The target was acyl carrier protein from Alphaproteobacteria: METVDQEVRSRISAALQEIVGRPVAVADETDIVNDLGLDSLAIMNFVMALEDEYDISMPLDRMAEVQTVGDLVRTIEELRGDSRK

The starting nanobody, numbered sequentially along its chain, was: DVQLVESGGGLVQAGGSLGLSCAASGTTSEALLMGWYRQAPGKQREMVATSLLGFPLQYADSAKGRFTISRDNAKNTVYLQMNSLKPEDTAVYYCNYLVPTSSGRKKVYWGQGTQVTVSS

Modelled complex:
């Protein structure tokens, strides 16, 4: 349970580092927009990298509910469960 | 399948205005993101303004109060109204669109760029 969450967080950190071009520290309360200084396209490129990694598709209405890294982890886990059904 | 066609660039005196437009064809009116970027010689491409559905509009600090992004979803077109132009705004301006694909994923498209030159 926690191992799955840590794997997703580690992957999020790696994906953010690739997009931002520097190491980033992430916590559940990290605000993806405000704490990381990403413009909308950078955020979307980050999301697209995660979609490819986890073989999921993230609808815009689900993205609008995501504010923090914790929200994103939860959303990825939910979408992974749906695609594996 | 998606083609972006930009227009409105040109030469203008400092203090002047230009309106840029970018029309997309080959897709639906549901582009998730429409945005404007610019690149001056010797500099990295930078965000000017973006419109992501469901999120507040975003502007670079250099654009706030002078530039306005708007979109016409029926025409699948994004606009950038640029007022009070400065020589520092001289750059190639690019539009981009993020469009959903049939698989539910997303794809980014870029326009060819249009030159904006602001003379002093």
């Amino acid at each position: 349970m926690e191992t799955v969450d840590q794997e997703v967080r580690s992957r999020i950190s790696a994906a953010l580092q690739e997009i931002v071009g520097r190491p980033v520290a992430v916590a559940d309360e990290t605000d993806i927009v405000n704490d990381l200084g990403l413009d909308s396209l950078a955020i979307m490129n980050f999301v697209m990298a995660l979609e490819d990694e986890y073989d999921i598709s993230m609808p815009l209405d689900r993205m609008a509910e995501v504010q923090t890294v914790g929200d994103l982890v939860r959303t990825i886990e939910e979408l992974r469960g749906d695609s594996r059904k | 399948d998606v083609q972006l066609v930009e227009s409105g660039g040109g030469l203008v005196q400092a203090g002047g205005s230009l309106g840029l437009s970018c029309a997309a064809s080959g897709t639906t009116s549901e582009a998730l993101l429409m945005g404007w970027y610019r690149q001056a010689p010797g500099k990295q491409r930078e965000m000017v303004a973006t419109s992501l559905l469901g999120f507040p509009l975003q502007y670079a600090d250099s654009a706030k109060g002078r530039f306005t992004i708007s979109r016409d979803n029926a025409k699948n077109t994004v606009y950038l109204q640029m007022n009070s132009l400065k020589p520092e705004d001289t750059a190639v301006y690019y539009c981009n669109y993020l469009v959903p694909t049939s698989s539910g994923r997303k794809k980014v498209y870029w326009g060819q760029g249009t030159q904006v030159t602001v003379s002093s």

All structures and effects on binding came from computational prediction, and none was measured.

The first candidate, L33I/K106N, was predicted to impair binding. In CDR1, L33 had rested against the target's S40, whereas isoleucine lay against I43 and M44 on the same helix. In CDR3, K106 had leaned on the target's M44 and M48 and formed a salt bridge with E51. Asparagine kept a hydrogen bond to the target's M58 backbone, but gave up the methionine packing and held E51 through neutral hydrogen bonds. With both mutations made together, neither could be singled out.

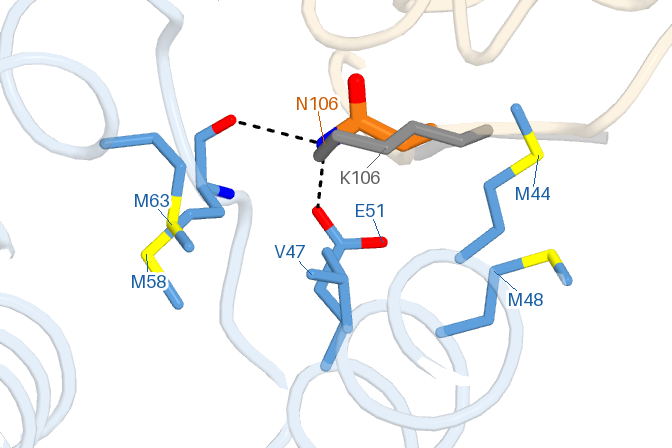
K106N near the target's M44, M48, E51 and M58, with the old side chain in gray, the new one in orange and target residues in blue. Dashes in these pictures mark polar contacts in a single prediction; the description keeps to bonds found in a majority of the models.

L33I alone was also expected to give a weaker binder than the parent, still the starting design. The isoleucine stayed against the target's S40 and reached M44, but the binder's L52 lost its own contact with M44. One contact may simply have displaced another.

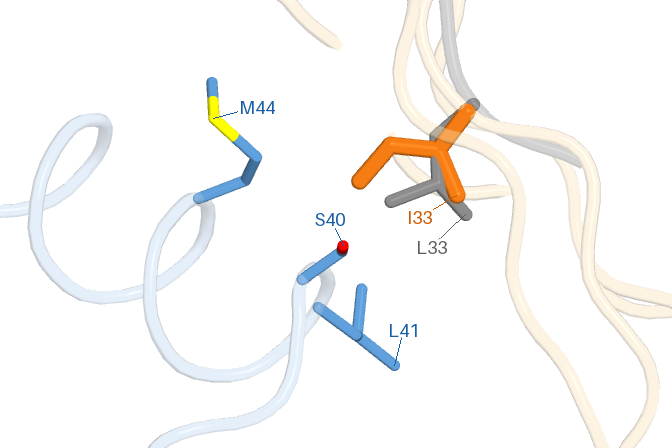
L33I beside the target's S40, L41 and M44.

With G104S in CDR3, predicted binding was essentially unchanged. Glycine and serine both only grazed the target's S57, so the added hydroxyl found little to do, and the parent was kept.

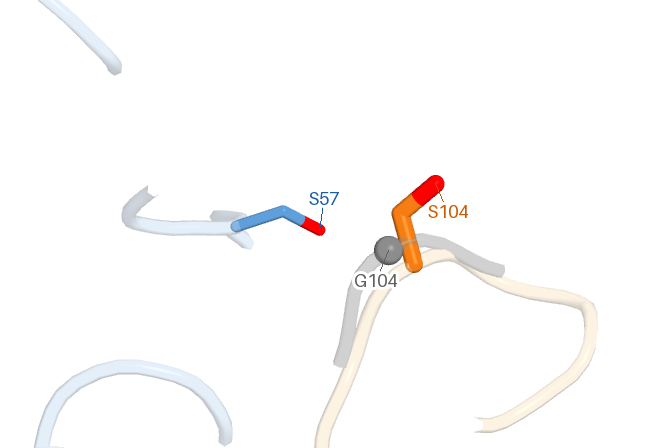
G104S and the target's S57.

L52I, in CDR2, was predicted to impair binding. The leucine had sat against the target's S40 and M44, and the mutant could not be placed reliably. Isoleucine branches closer to the backbone, which may have fitted poorly at that spot against the helix.

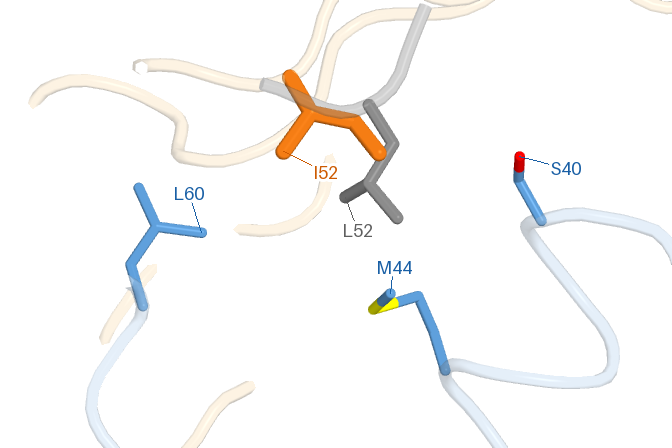
L52I with the target's S40, M44 and L60.

L33Y/L98F/G104L was expected to be a much weaker binder. It enlarged the side chains facing the target's S40, M44 and S57, respectively, and no trustworthy complex emerged. Aromatic rings may have crowded the helix, though the cause could not be isolated.

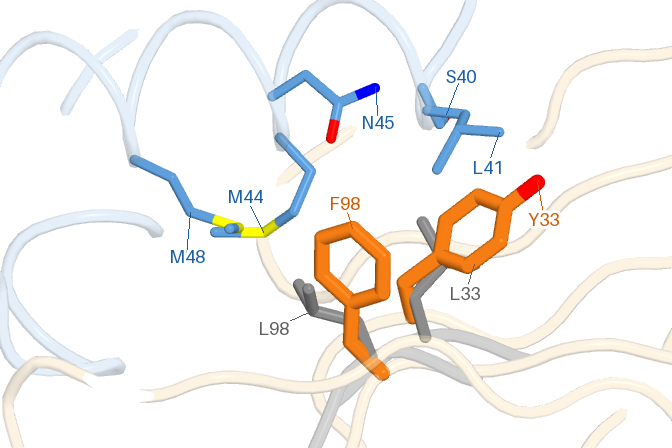
L98F and L33Y near the target's S40, L41, M44 and M48.

Next came L53V/F55R/K106N, which was predicted to improve binding. The nanobody shifted on the target. In CDR2, L53 had touched the target's L60, while the smaller valine nestled against L60, M63 and A64. F55 had rested on the target's A64, whereas arginine formed a salt bridge with D31, lay along V33 and hydrogen-bonded to the Q67 backbone. N106 again bonded to the target's E51 and M58.

In the shifted pose, the binder's L32 gained the target's M63 and L33 gained I43 and M44, while the binder's L52 left M44 and T50 lost its bond to S40. A positive charge by the acidic loop and fuller hydrophobic packing plausibly outweighed those losses. All three mutations were carried forward in the new parent.

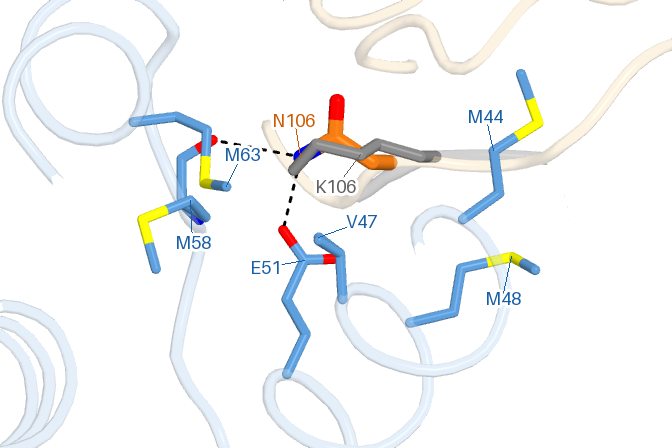
K106N among the target's M44, M48, E51 and M58.

V108M, in CDR3, made no appreciable difference to predicted binding. Valine already covered the target's M44 and M48, and the longer methionine also reached L41. That extra contact brought no evident benefit, so valine stayed.

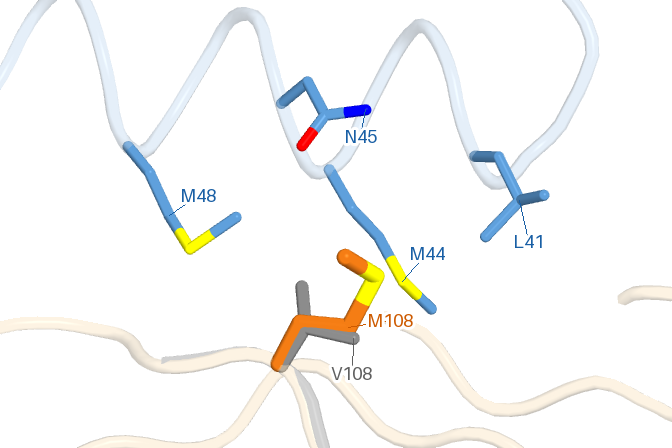
V108M with the target's L41, M44 and M48.

R55L was predicted to impair binding severely. Leucine could supply neither arginine's salt bridge to the target's D31 nor its side-chain hydrogen bonding near Q67, and the candidate had no dependable pose. As a lone mutation, it suggested that hydrophobic contact with the target's V33 was not enough here.

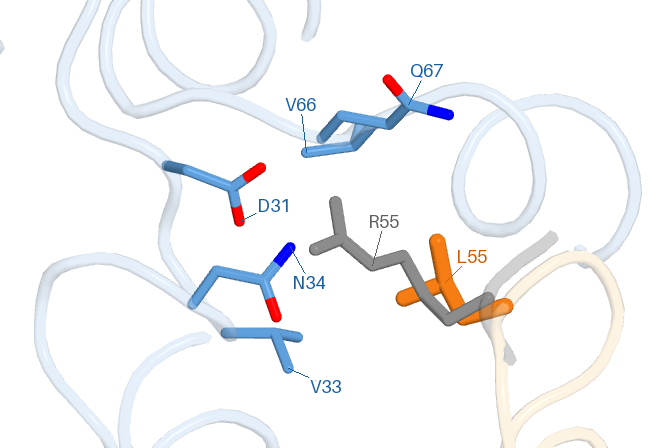
R55L near the target's D31, V33 and Q67.

A far weaker binder was also expected from R105D. This CDR3 arginine had formed salt bridges with the target's D52 and D55 and a hydrogen bond to the I56 backbone. Aspartate would bring a short, negative side chain to a patch that already held those acids and E51. Repulsion and the lost bridges probably explained why no convincing complex was found.

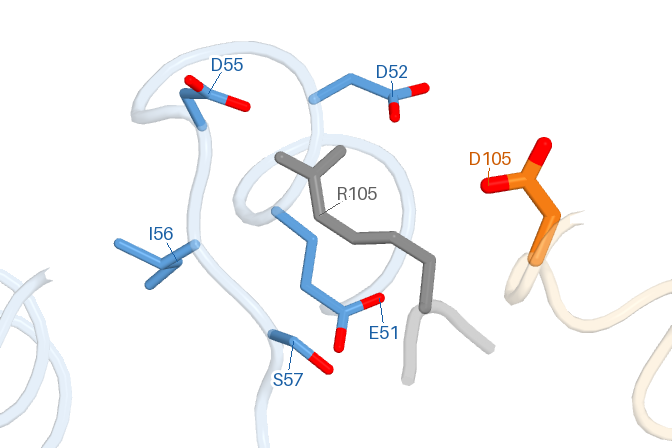
R105D with the target's E51, D52, D55 and I56.

L32I/L98W/N106F was predicted to impair binding greatly. In the parent, L32 met the target's L60 and M63, L98 met M44, V47 and M48, and N106 bonded to E51 and M58. The mutations reshaped both hydrophobic contacts and removed the asparagine's polar side chain. With the resulting pose uncertain, their separate effects remained unknown.

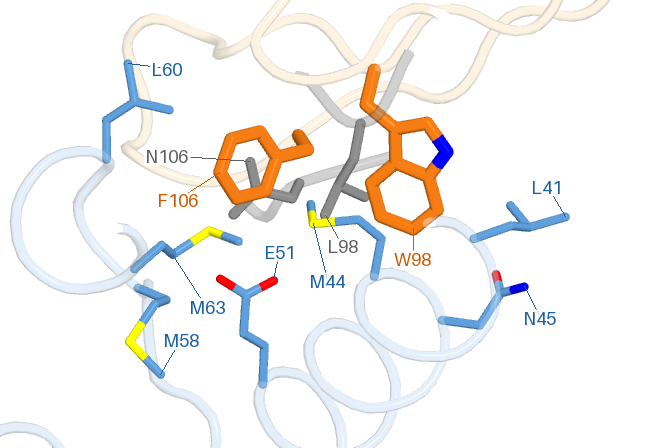
N106F and L98W near the target's M44, E51, M58 and M63.

L33I, now made on the parent carrying L53V/F55R/K106N, was predicted to improve binding. Leucine had touched the target's S40, I43 and M44, and isoleucine kept to the hydrophobic I43 and M44. Meanwhile the binder's Y37 gained a hydrogen bond to the target's D39, and T50 regained its bond to S40.

The same mutation had been unfavorable in the starting design, where it cost the binder's L52 its contact with the target's M44. This parent no longer had that contact to lose, and isoleucine may have left more room for polar groups around the target's S40. The candidate became the parent.

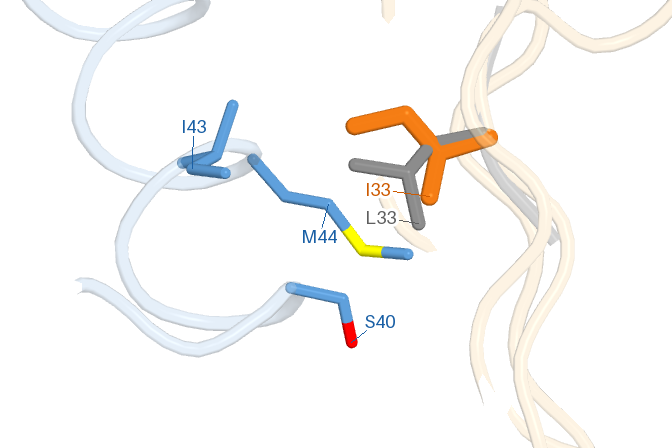
L33I against the target's S40, I43 and M44.

L52I/V53G/K107F was expected to bind far more weakly, and its placement was unreliable. The binder's L52 and K107 had been only marginally in contact, but V53 had filled the patch formed by the target's L60, M63 and A64. Removing that side chain was a plausible cause, although it was not tested alone.

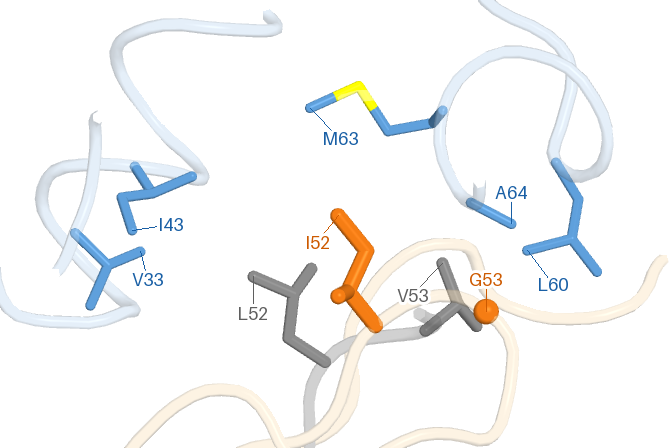
V53G and L52I near the target's I43, L60, M63 and A64.

For I33D/N96E/L98F, the prediction was a large impairment of binding. All three original residues had lain against the target's M44, with I33 also on I43 and L98 on V47 and M48. The candidate adopted a different pose, in which D33 and E96 hydrogen-bonded to the target's S40 and F98 moved to V33, S40 and I43. Acidic groups probably suited the methionine-rich surface poorly, and the new hydrogen bonds did not appear to compensate.

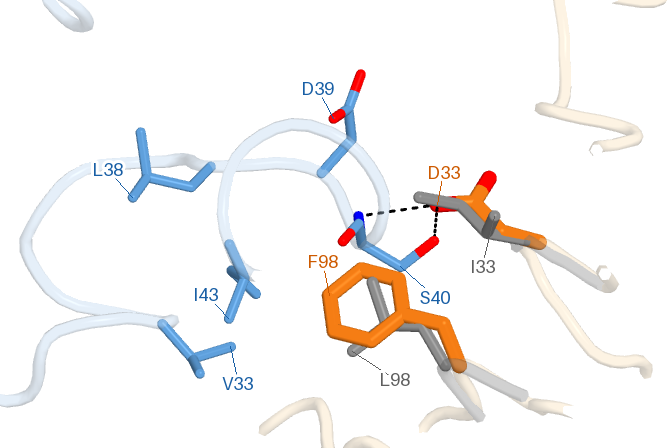
L98F and I33D near the target's V33, S40 and I43, with the old binder laid onto the new pose.

L32A/L52G/N106K was likewise expected to be a much weaker binder. It trimmed the leucine that covered the target's L60 and M63, removed a peripheral side chain in CDR2, and restored lysine opposite the target's E51. No credible pose was obtained. Lost packing may have contributed, but the mutations could not be separated.

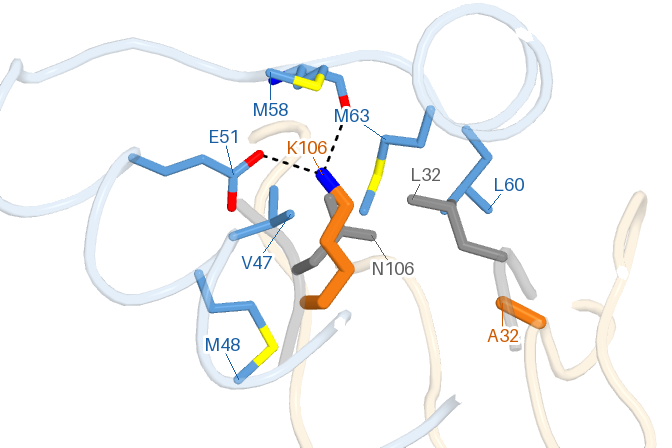
N106K and L32A with the target's E51, M58, L60 and M63.

E30D/Y97W left predicted binding about where it was. In CDR1, the shorter aspartate largely withdrew from the target's L60, while tryptophan in CDR3 only brushed M44, as tyrosine had. The binder's R55 gained a hydrogen bond to the target's Q67. These edge positions seemed tolerant of the changes, and the parent was retained.

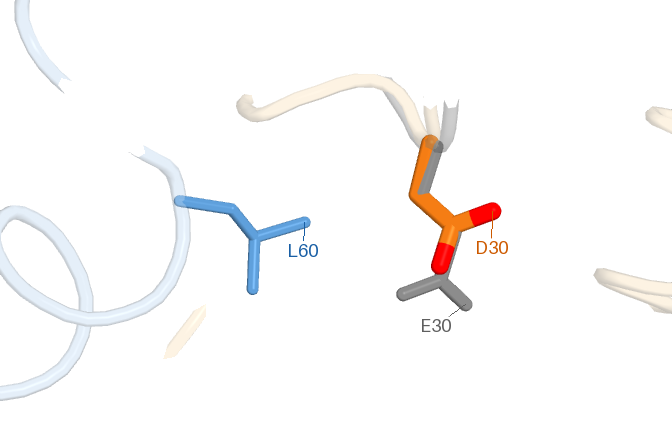
E30D beside the target's L60.

R55T/L98V/G104A was predicted to impair binding sharply, and the complex could not be modelled with confidence. Threonine lacked the charge and reach to pair with the target's D31, valine offered less surface to M44, V47 and M48, and alanine changed a position at the fringe. The result agreed with R55L, though the other mutations may have contributed.

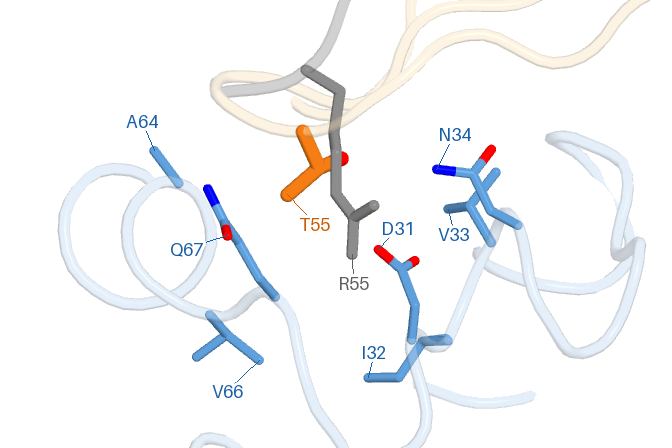
R55T near the target's D31, V33 and Q67.

E30I/L52I was expected to be a stronger binder. Residue 30 still lay against the target's L60, but now presented a hydrocarbon side chain in place of a charged one, plausibly a better partner for leucine. At position 52, isoleucine skimmed the target's V33 and I43, as leucine had, and also M63.

L52I had been unfavorable in the starting pose, where that position pressed against the target's S40 and M44. Its looser surroundings here may have accommodated the branching. The contacts changed too little to assign the gain to either mutation, and both passed into the new parent.

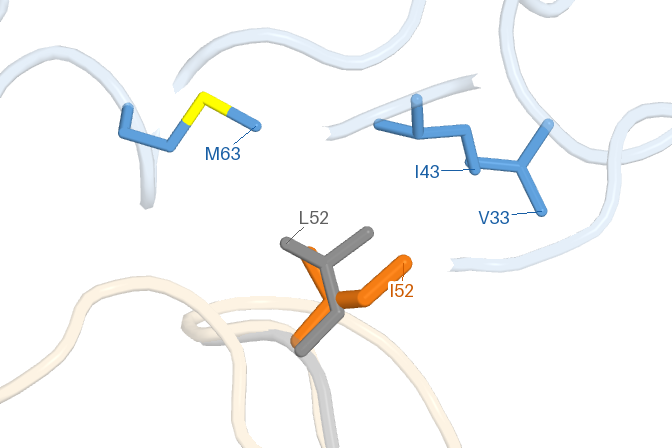
L52I near the target's V33, I43 and M63.

R55Y/N106K was predicted to impair binding substantially. Tyrosine stayed against the target's V33 and bonded to the V66 backbone, but the D31 salt bridge and the Q67 contacts were gone. The binder's neighboring V53 and G54 also lost their hold on the target's M63 and Q67, respectively. Lysine restored a salt bridge to the target's E51 and touched V47, yet this apparently could not offset the loosening of CDR2.

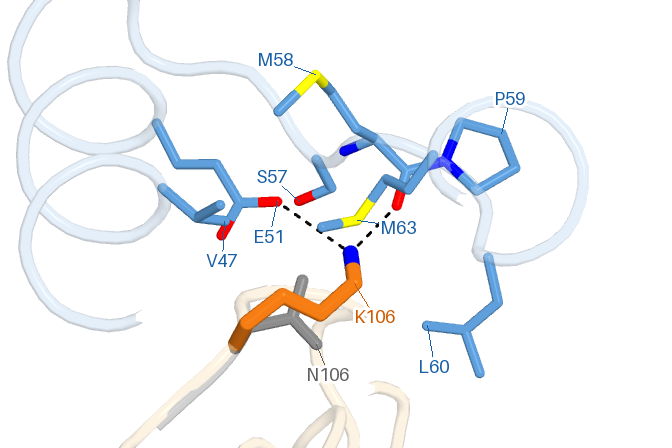
N106K with the target's V47, E51 and M58.

G54S/R105P/N106G was expected to give a far weaker binder, for which no reliable pose was found. G54 had hydrogen-bonded through its backbone to the target's Q67, and serine may have disturbed that geometry. Proline and glycine removed the CDR3 side chains that engaged the target's E51, D52 and D55, and probably altered the loop's shape as well.

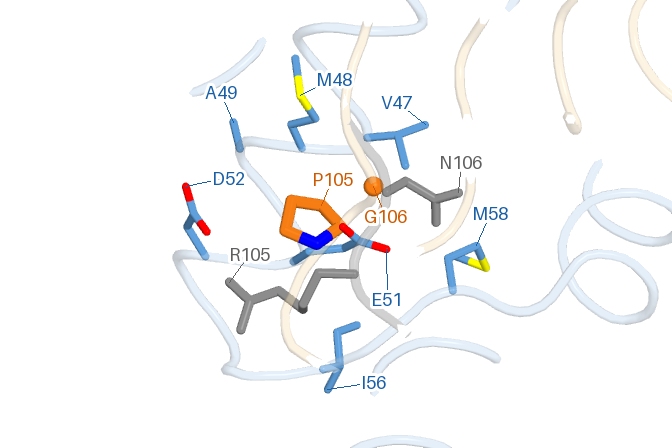
R105P and N106G near the target's E51, D52, I56 and M58, with the variant laid onto the earlier design's pose.

The best design overall carried E30I/L33I/L52I/L53V/F55R/K106N. It had a confidently modelled interface and was predicted to bind far more strongly than the starting nanobody.

Its sequence was: DVQLVESGGGLVQAGGSLGLSCAASGTTSIALIMGWYRQAPGKQREMVATSIVGRPLQYADSAKGRFTISRDNAKNTVYLQMNSLKPEDTAVYYCNYLVPTSSGRNKVYWGQGTQVTVSS

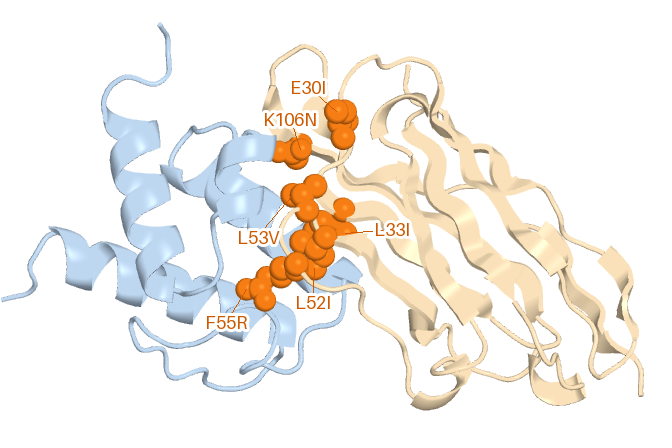
The final complex, with the target in pale blue, the binder in pale orange and side chains that differ from the start as orange spheres.

Taken together, the predictions favored a hydrophobic center flanked by positive charges. The binder's I33, L98 and V108 covered the target's I43, M44, V47 and M48, while I30, L32 and V53 covered the patch of L60, M63 and A64. Medium-sized aliphatic side chains suited both surfaces.

The clearest preferences were for arginine at binder position 55, facing the target's D31 and Q67, and at 105, facing D52 and D55. Each was supported by a single mutation predicted to impair binding severely. Hydrogen bonds completed the interface, from the binder's Y37 and T50 to the target's D39–S40 region, from G54 to Q67, and from N106 to E51 and the M58 backbone. Asparagine's advantage over lysine at 106 was never isolated.

The predictions argued against replacing either arginine, above all with an acid at 105. Candidates that put aromatic or acidic residues at 33, enlarged or shortened L98, or stripped back L32 or V53 also fared poorly, though always with other mutations present. Modest changes at binder positions 97, 104 and 108 offered little. Finally, isoleucine at 33 and 52 was favored only in designs made after the pose had shifted, so a mutation rejected on one parent could be worth revisiting on another.